Engineer: The target is an ArsR family transcriptional regulator from Janibacter, possibly one domain of it: MLNNAARLDVLNRLGRAMADPTRARILVTLLREASYPAELARDLDLSRTNVSNHLACLRGCGIVVTAPEGRRTRYEIADAHLTRALESLMDVVLAVDDGVPCMDADCDVPLCCGATPPLTLDEKNEVAR

The starting minibinder, 63 residues long, is: SKYEDFFIVLDFFYPYLKEGISEKEFIKKVKKFLKELGNTKHYDEMIDFMSKEYKEFMAEKAQ

The predicted pose of the binder on its target:
């Protein structure tokens, strides 16, 4: 059993992983079914380099695991608790009007308000690095 | 790990194995990708792995 500090670290790691729009798209795809690097690149219209970097991040953080399947590499979410948690998160309804950005200048939560410019997923779906 | 990196690259280029392009063209595509990625750790071993996988796939297909 993990102590509280370790559990909070896992929670923070998951939050950072989900905060990237492209990684979120990859995670949601993997919720529906296990997938492969070439299929993720094709289905999400991402470059091979982009997919490789995001999958390396997700694997390095322990969020996904891999298994060889002949000449293919299967990716899937590492833990059933995480799968169930992500499914529940996808059902969340935020207590704000649709399309209203999180804009609270007094908020000091990192990567939440005030530090994030208004973005649409269409405009910022590419990796900025 | 080195092993995981090899299988990821193989996955990306597996459709070309199925199409049956030449080994020369296959390896050229792999080298171009590795150059674009910018990380060349284990480059020679990666190329040897991909060449070996190409030859094994073609031998299996011929059966």
């Amino acid at each position: 059993m993990l102590n509280n500090a370790a559990r909070l670290d896992v929670l923070n790691r998951l939050g950072r992983a989900m905060a990237d729009p492209t990684r979120a798209r990859i995670l949601v795809t993997l919720l529906r079914e296990a997938s492969y690097p070439a299929e993720l690149a094709r289905d999400l219209d991402l470059s091979r380099t982009n997919v490789s970097n995001h999958l390396a991040c997700l694997r390095g953080c322990g969020i996904v695991v891999t298994a060889p399947e002949g000449r293919r590499t299967r990716y899937e979410i590492a833990d059933a608790h995480l799968t169930r948690a992500l499914e529940s998160l996808m059902d969340v309804v935020l207590a704000v009007d649709d399309g209203v950005p999180c804009m609270d200048a007094d908020c000091d939560v990192p990567l939440c308000c005030g530090a994030t410019p208004p973005l649409t997923l269409d405009e910022k779906n590419e990796v900025a690095r | 790990s080195k092993y995981e990196d090899f299988f990821i690259v193989l996955d990306f280029f597996y459709p070309y194995l199925k199409e049956g392009i030449s080994e020369k063209e296959f390896i050229k595509k792999v080298k171009k990708f590795l150059k674009e990625l910018g990380n060349t750790k284990h480059y020679d071993e990666m190329i040897d792995f991909m060449s070996k996988e190409y030859k094994e796939f073609m031998a299996e297909k011929a059966q």

Where does it sit?

Analyst: Against the target's helical residues Pro37, Ala38 and a stretch from Arg48 to Arg59, the strand residues Thr66, Arg72, Thr73 and Tyr75, and the loop carrying Arg71. All structures and binding changes here are computed, with no measurement to confirm them.

Engineer: Do the binder substitutions Phe12Tyr and Leu37Asn hurt binding?

Analyst: Yes, they are predicted to. Phe12, in helix 1, nestles among the target's Pro37, Ala38, Arg48 and Val51, while Leu37, in helix 2, meets its Thr49. Both become more polar, and either could be responsible. The variant has no reliable pose.

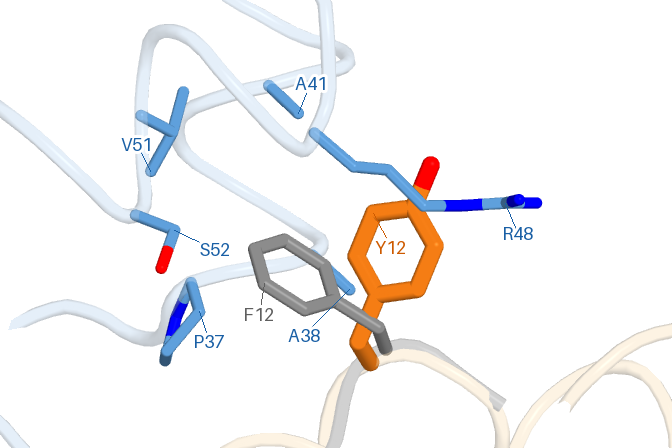
Phe12Tyr overlaid on the earlier pose near target Pro37, Arg48 and Val51, with the old side chain gray, the new orange and target residues blue. In every panel, a dashed line is a polar contact in that particular model; the text goes by what most predictions agree on, which may be fewer bonds.

Engineer: Tell me plainly whether Phe12Val helps or harms.

Analyst: It harms predicted binding. Valine is still hydrophobic but probably too short to fill the ring's place, and no clear binding arrangement emerges.

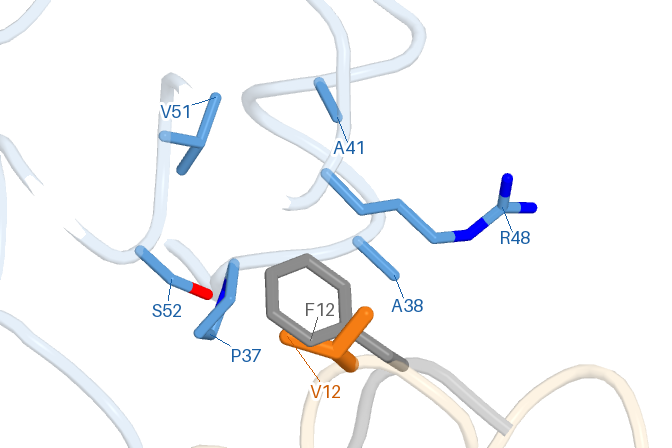
Phe12Val with target Pro37, Ala38, Arg48 and Val51.

Engineer: With Val9Ile and Asp44Lys, would binding suffer?

Analyst: Yes, it is expected to, and the pose becomes uncertain. Neither position, in binder helices 1 and 3, has a stable target contact beforehand, so contacts don't explain this.

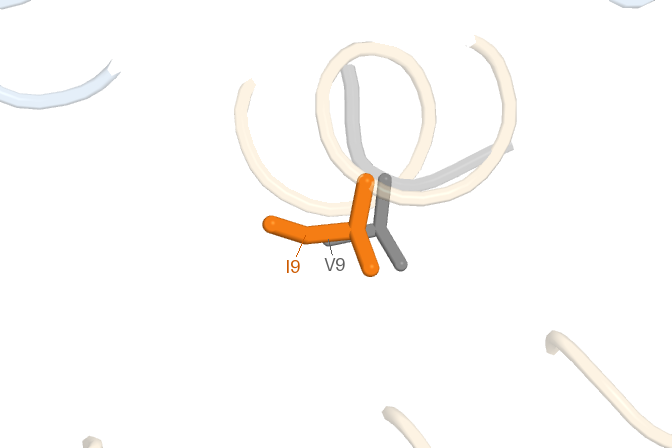
Val9Ile, with no target residue close enough to draw.

Engineer: Does the Phe7Met variant bind less well than the working design?

Analyst: No, about as well in the prediction. Phe7, in helix 1, hydrogen-bonds through its backbone to target Thr73. Methionine only grazes Gly70 and Thr73, and the binder's Ile8 loses target Tyr75. The substitution isn't kept.

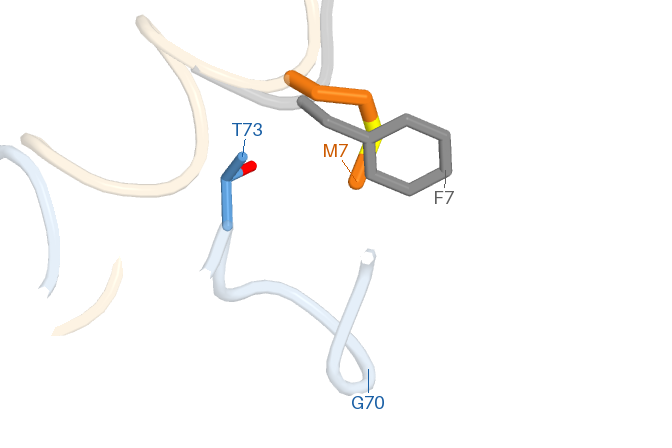
Phe7Met beside target Gly70 and Thr73.

Engineer: Are Leu10Ile and Glu56Arg harmful or helpful?

Analyst: Harmful, as modelled, with no dependable pose. Leu10 in helix 1 rests against target Arg71, and Glu56 in helix 3 brushes it. Altered branching or charge repulsion could each be the cause.

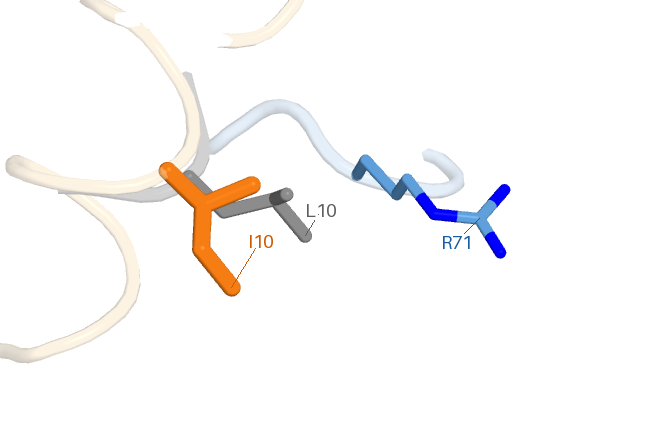
Leu10Ile beside target Arg71.

Engineer: Does Ile8Met hurt binding?

Analyst: No, it is predicted to help greatly. Isoleucine, in helix 1, touches the target's Pro37 and Tyr75. Methionine keeps Pro37 and trades Tyr75 for Ser52 and Leu55, while binder Asp5 gains a salt bridge to target Arg59. The longer, flexible chain seems to reach farther into this patch. This becomes the working design.

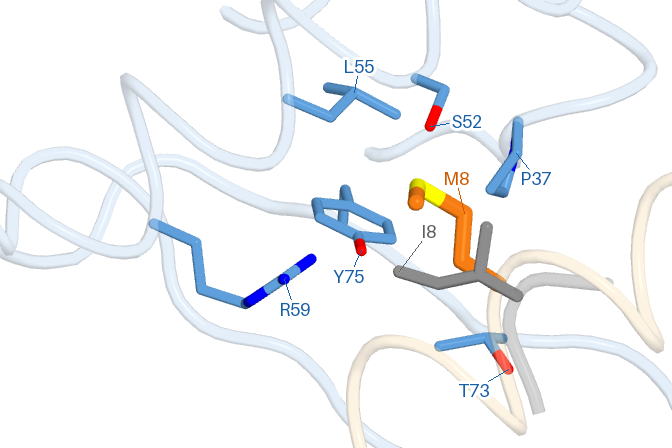
Ile8Met among target Pro37, Ser52, Leu55 and Tyr75.

Engineer: Do Asp11Trp and Phe33Tyr help or harm?

Analyst: They do severe harm to predicted binding, leaving no trustworthy pose. Asp11, in helix 1, lies against target Pro37 and Arg72 and hydrogen-bonds to the backbone of Ala38 and Thr73. Bulky tryptophan is unlikely to reproduce that. But Phe33, in helix 2 against target Arg48, changes too, so the blame can't be assigned.

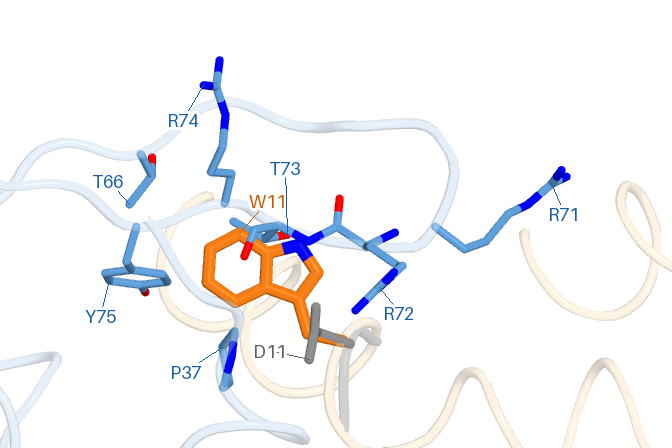
Asp11Trp overlaid on the earlier pose near target Pro37, Arg72 and Thr73.

Engineer: With Phe57Gln, would binding suffer?

Analyst: Yes, it is expected to suffer badly. Phe57, in helix 3, leans on target Arg71, and aromatic rings pair well with arginine's flat, charged end. Glutamine offers no such ring, and its pose is unresolved.

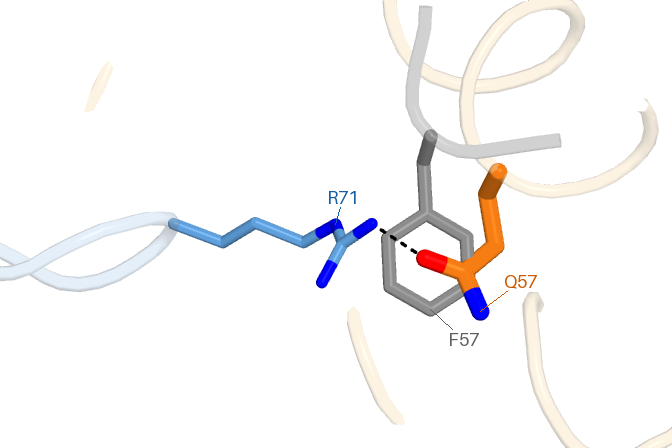
Phe57Gln beside target Arg71.

Engineer: Does the variant with Tyr16Asp and Asp48Lys bind less well?

Analyst: No, it is predicted to bind better, and both are kept. Position 16, in helix 1, only skims target Arg48 before and after, and binder position 48, in helix 3, has no lasting contact either way. Phe12 gains a backbone hydrogen bond to Arg48. A negative charge near that arginine may help, but this step isolates neither substitution.

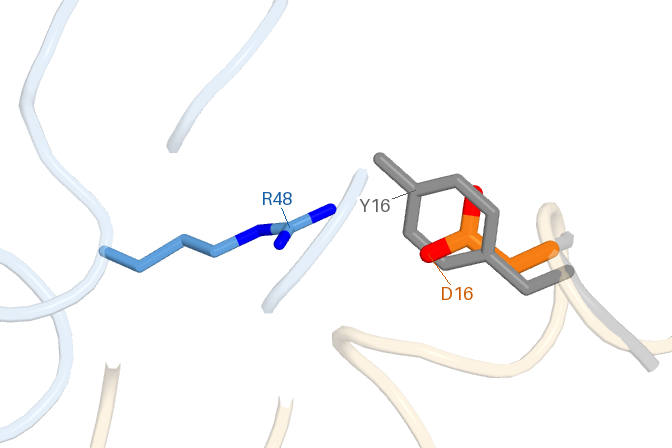
Tyr16Asp near target Arg48.

Engineer: Is Phe57Val harmful or helpful?

Analyst: Very harmful, by the computation. Valine still touches target Arg71, and binder Glu56 gains a salt bridge to it. Apparently a small hydrophobic contact cannot replace the broad ring.

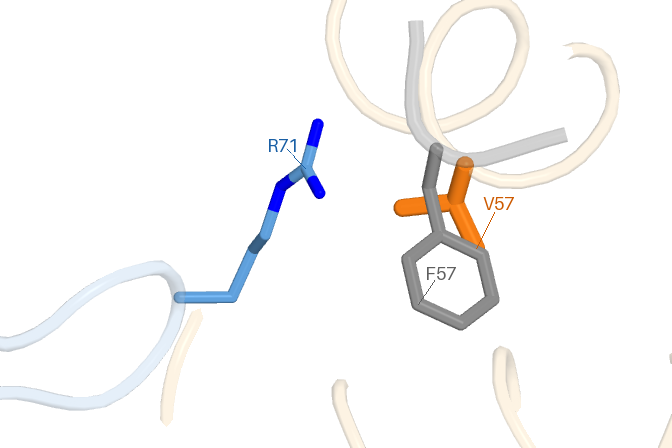
Phe57Val beside target Arg71.

Engineer: Does Lys18Glu hurt binding?

Analyst: Yes, the predicted loss is large. Neither residue at this helix 1 position holds a target contact. Binder Phe7 even gains contact with target Thr73, and Glu56 a salt bridge to Arg71, so the contacts leave the loss unexplained.

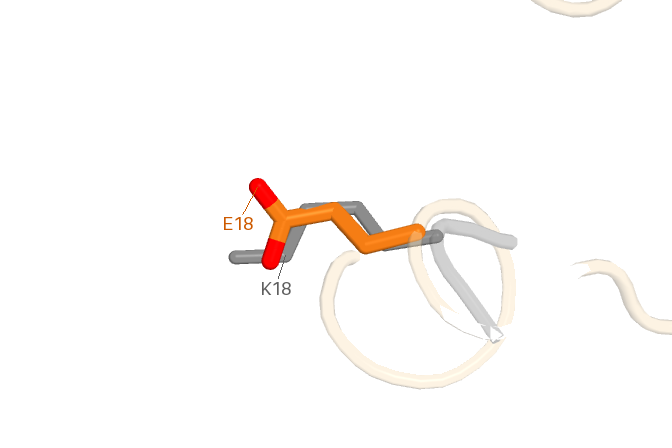
Lys18Glu, with no target residue within drawing range.

Engineer: Plainly, do Glu53Asn and Phe57Met help or harm?

Analyst: They harm modelled binding greatly, and the binder can't be placed with confidence. Helix 3 gives up both Glu53's salt bridge to target Arg71 and the ring against it. That fits the other Phe57 results, though the two effects can't be separated.

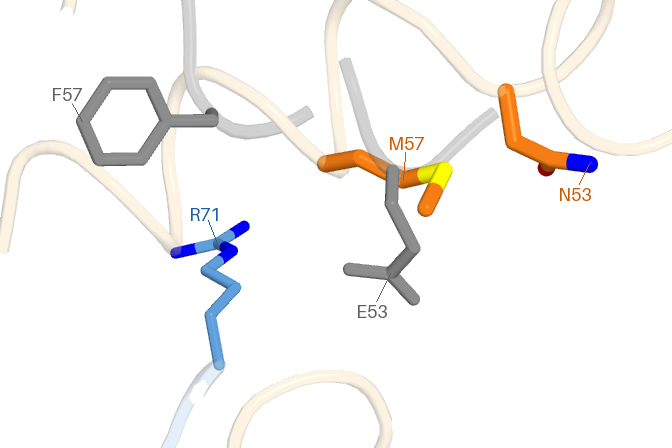
Glu53Asn and Phe57Met overlaid on the earlier pose beside target Arg71.

Engineer: If Phe7Met were made in the present working design, would binding suffer?

Analyst: No, it is expected to improve, and the substitution is carried forward. This time the backbone hydrogen bond to target Thr73 survives, and binder Glu4 gains a hydrogen bond to Thr66. The substitutions kept since its earlier, neutral showing may seat helix 1 differently.

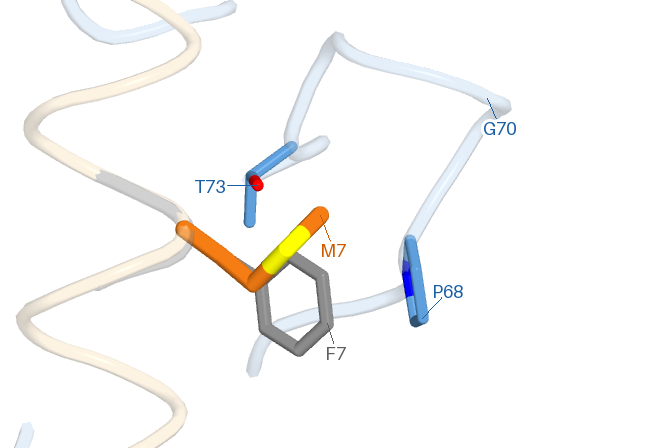
Phe7Met near target Pro68, Gly70 and Thr73.

Engineer: Does the variant with Phe33Tyr and Leu37Gln bind less well?

Analyst: Yes, less well in the prediction. Tyr33 keeps target Arg48 but loses Thr49, and Gln37 only brushes Thr49 and Ser52 where leucine sat against Thr49. Binder Pro15 gains target Ala38, but Glu4 loses its Thr66 bond and close contact with Arg59, and Asp5 its salt bridge. Together, the more polar residues may shift the binder.

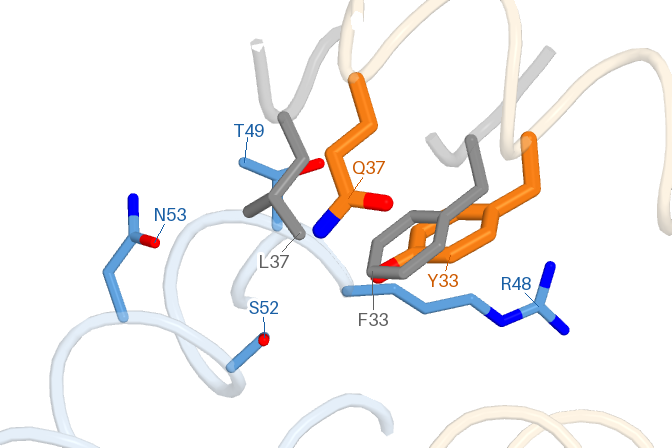
Phe33Tyr and Leu37Gln near target Arg48, Thr49 and Ser52.

Engineer: Is Phe12Asp harmful or helpful?

Analyst: Strongly harmful, as predicted, with no settled pose. Phe12 now touches target Ser52 as well as Pro37, Ala38, Arg48 and Val51. Despite the nearby arginine, a small charged group probably suits this largely nonpolar hollow poorly.

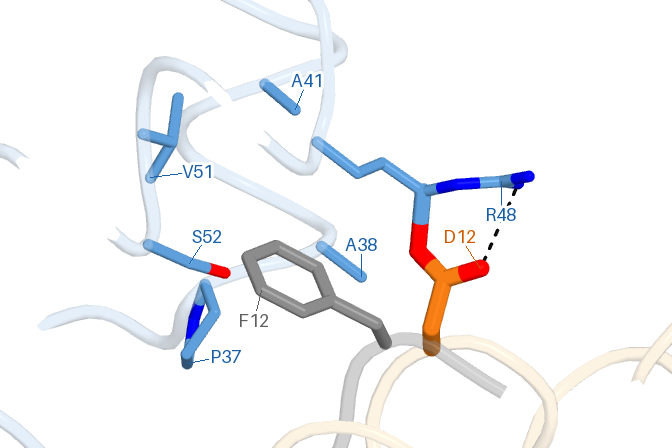
Phe12Asp among target Pro37, Ala38, Arg48 and Val51.

Engineer: Does Glu56Gln hurt binding?

Analyst: No, predicted binding is essentially unchanged. Both residues make only glancing contact with target Arg71, so this charge seems dispensable. The working design keeps glutamate.

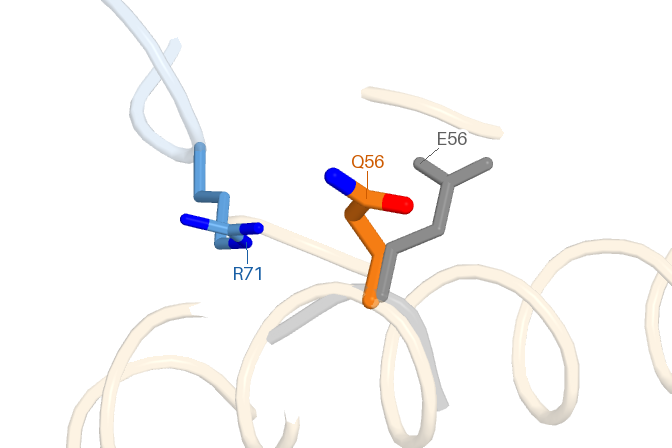
Glu56Gln near target Arg71.

Engineer: Do Met8His and Glu36Asp help or harm?

Analyst: They harm computed binding. Histidine touches and hydrogen-bonds to target Tyr75, giving up methionine's Pro37, Ser52 and Leu55. Asp36, in helix 2, settles against target Thr49, which glutamate merely grazed. Binder Met7, Pro15 and Phe33 gain contacts, but Glu4 loses its Thr66 bond and close contact with Arg59.

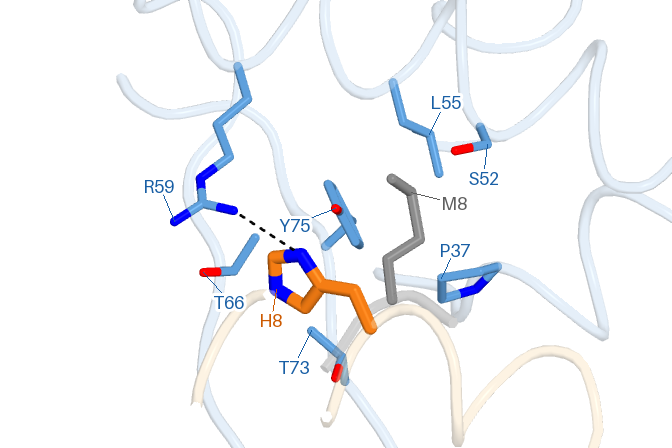
Met8His among target Pro37, Ser52, Leu55 and Tyr75.

Engineer: With Glu36Asp alone, would binding suffer?

Analyst: No, it is predicted to hold steady, and the substitution isn't kept. Either acid just brushes target Thr49, and binder Phe33 gains target Ser52. This points to Met8His as the likely cause of the previous loss.

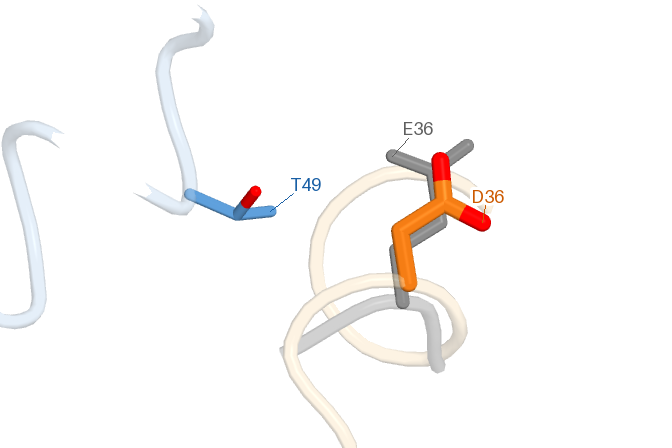
Glu36Asp beside target Thr49.

Engineer: Which design comes out best?

Analyst: The one with Phe7Met, Ile8Met, Tyr16Asp and Asp48Lys, which has a confidently modelled interface and is predicted to bind far better than the start: SKYEDFMMVLDFFYPDLKEGISEKEFIKKVKKFLKELGNTKHYDEMIKFMSKEYKEFMAEKAQ

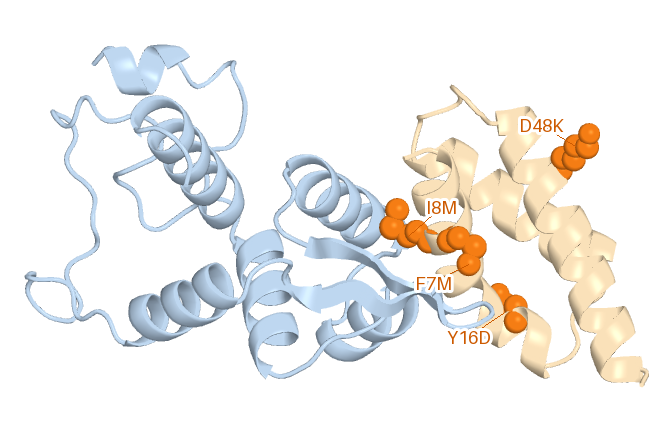
The final complex, with the target pale blue, the binder pale orange and side chains that differ from the start as orange spheres.

Engineer: What does this target want from a binder?

Analyst: The predictions favor an interface centered on helix 1: flexible, nonpolar Met8 reaching the target's Pro37, Ser52 and Leu55, Phe12 filling the hollow by Val51, and Asp11 bonding to the target's backbone. Acidic Glu4 and Asp5 pair with target Arg59, and methionine helps at binder position 7 in the later design. Target Arg71 is surrounded by the binder's Phe57, Leu10, Tyr14, Glu53 and Glu60, while Phe33 and Leu37 cover target Arg48 and Thr49. The evidence for Asp11, Leu10, Glu53, Phe33 and Leu37 comes only from paired substitutions.

The predictions argue against losing the ring at binder position 12 or 57, histidine at 8, and making 33 and 37 more polar together. Positions 36 and 56 tolerate conservative changes, but Lys18Glu shows that a residue without target contacts can still matter greatly to predicted binding.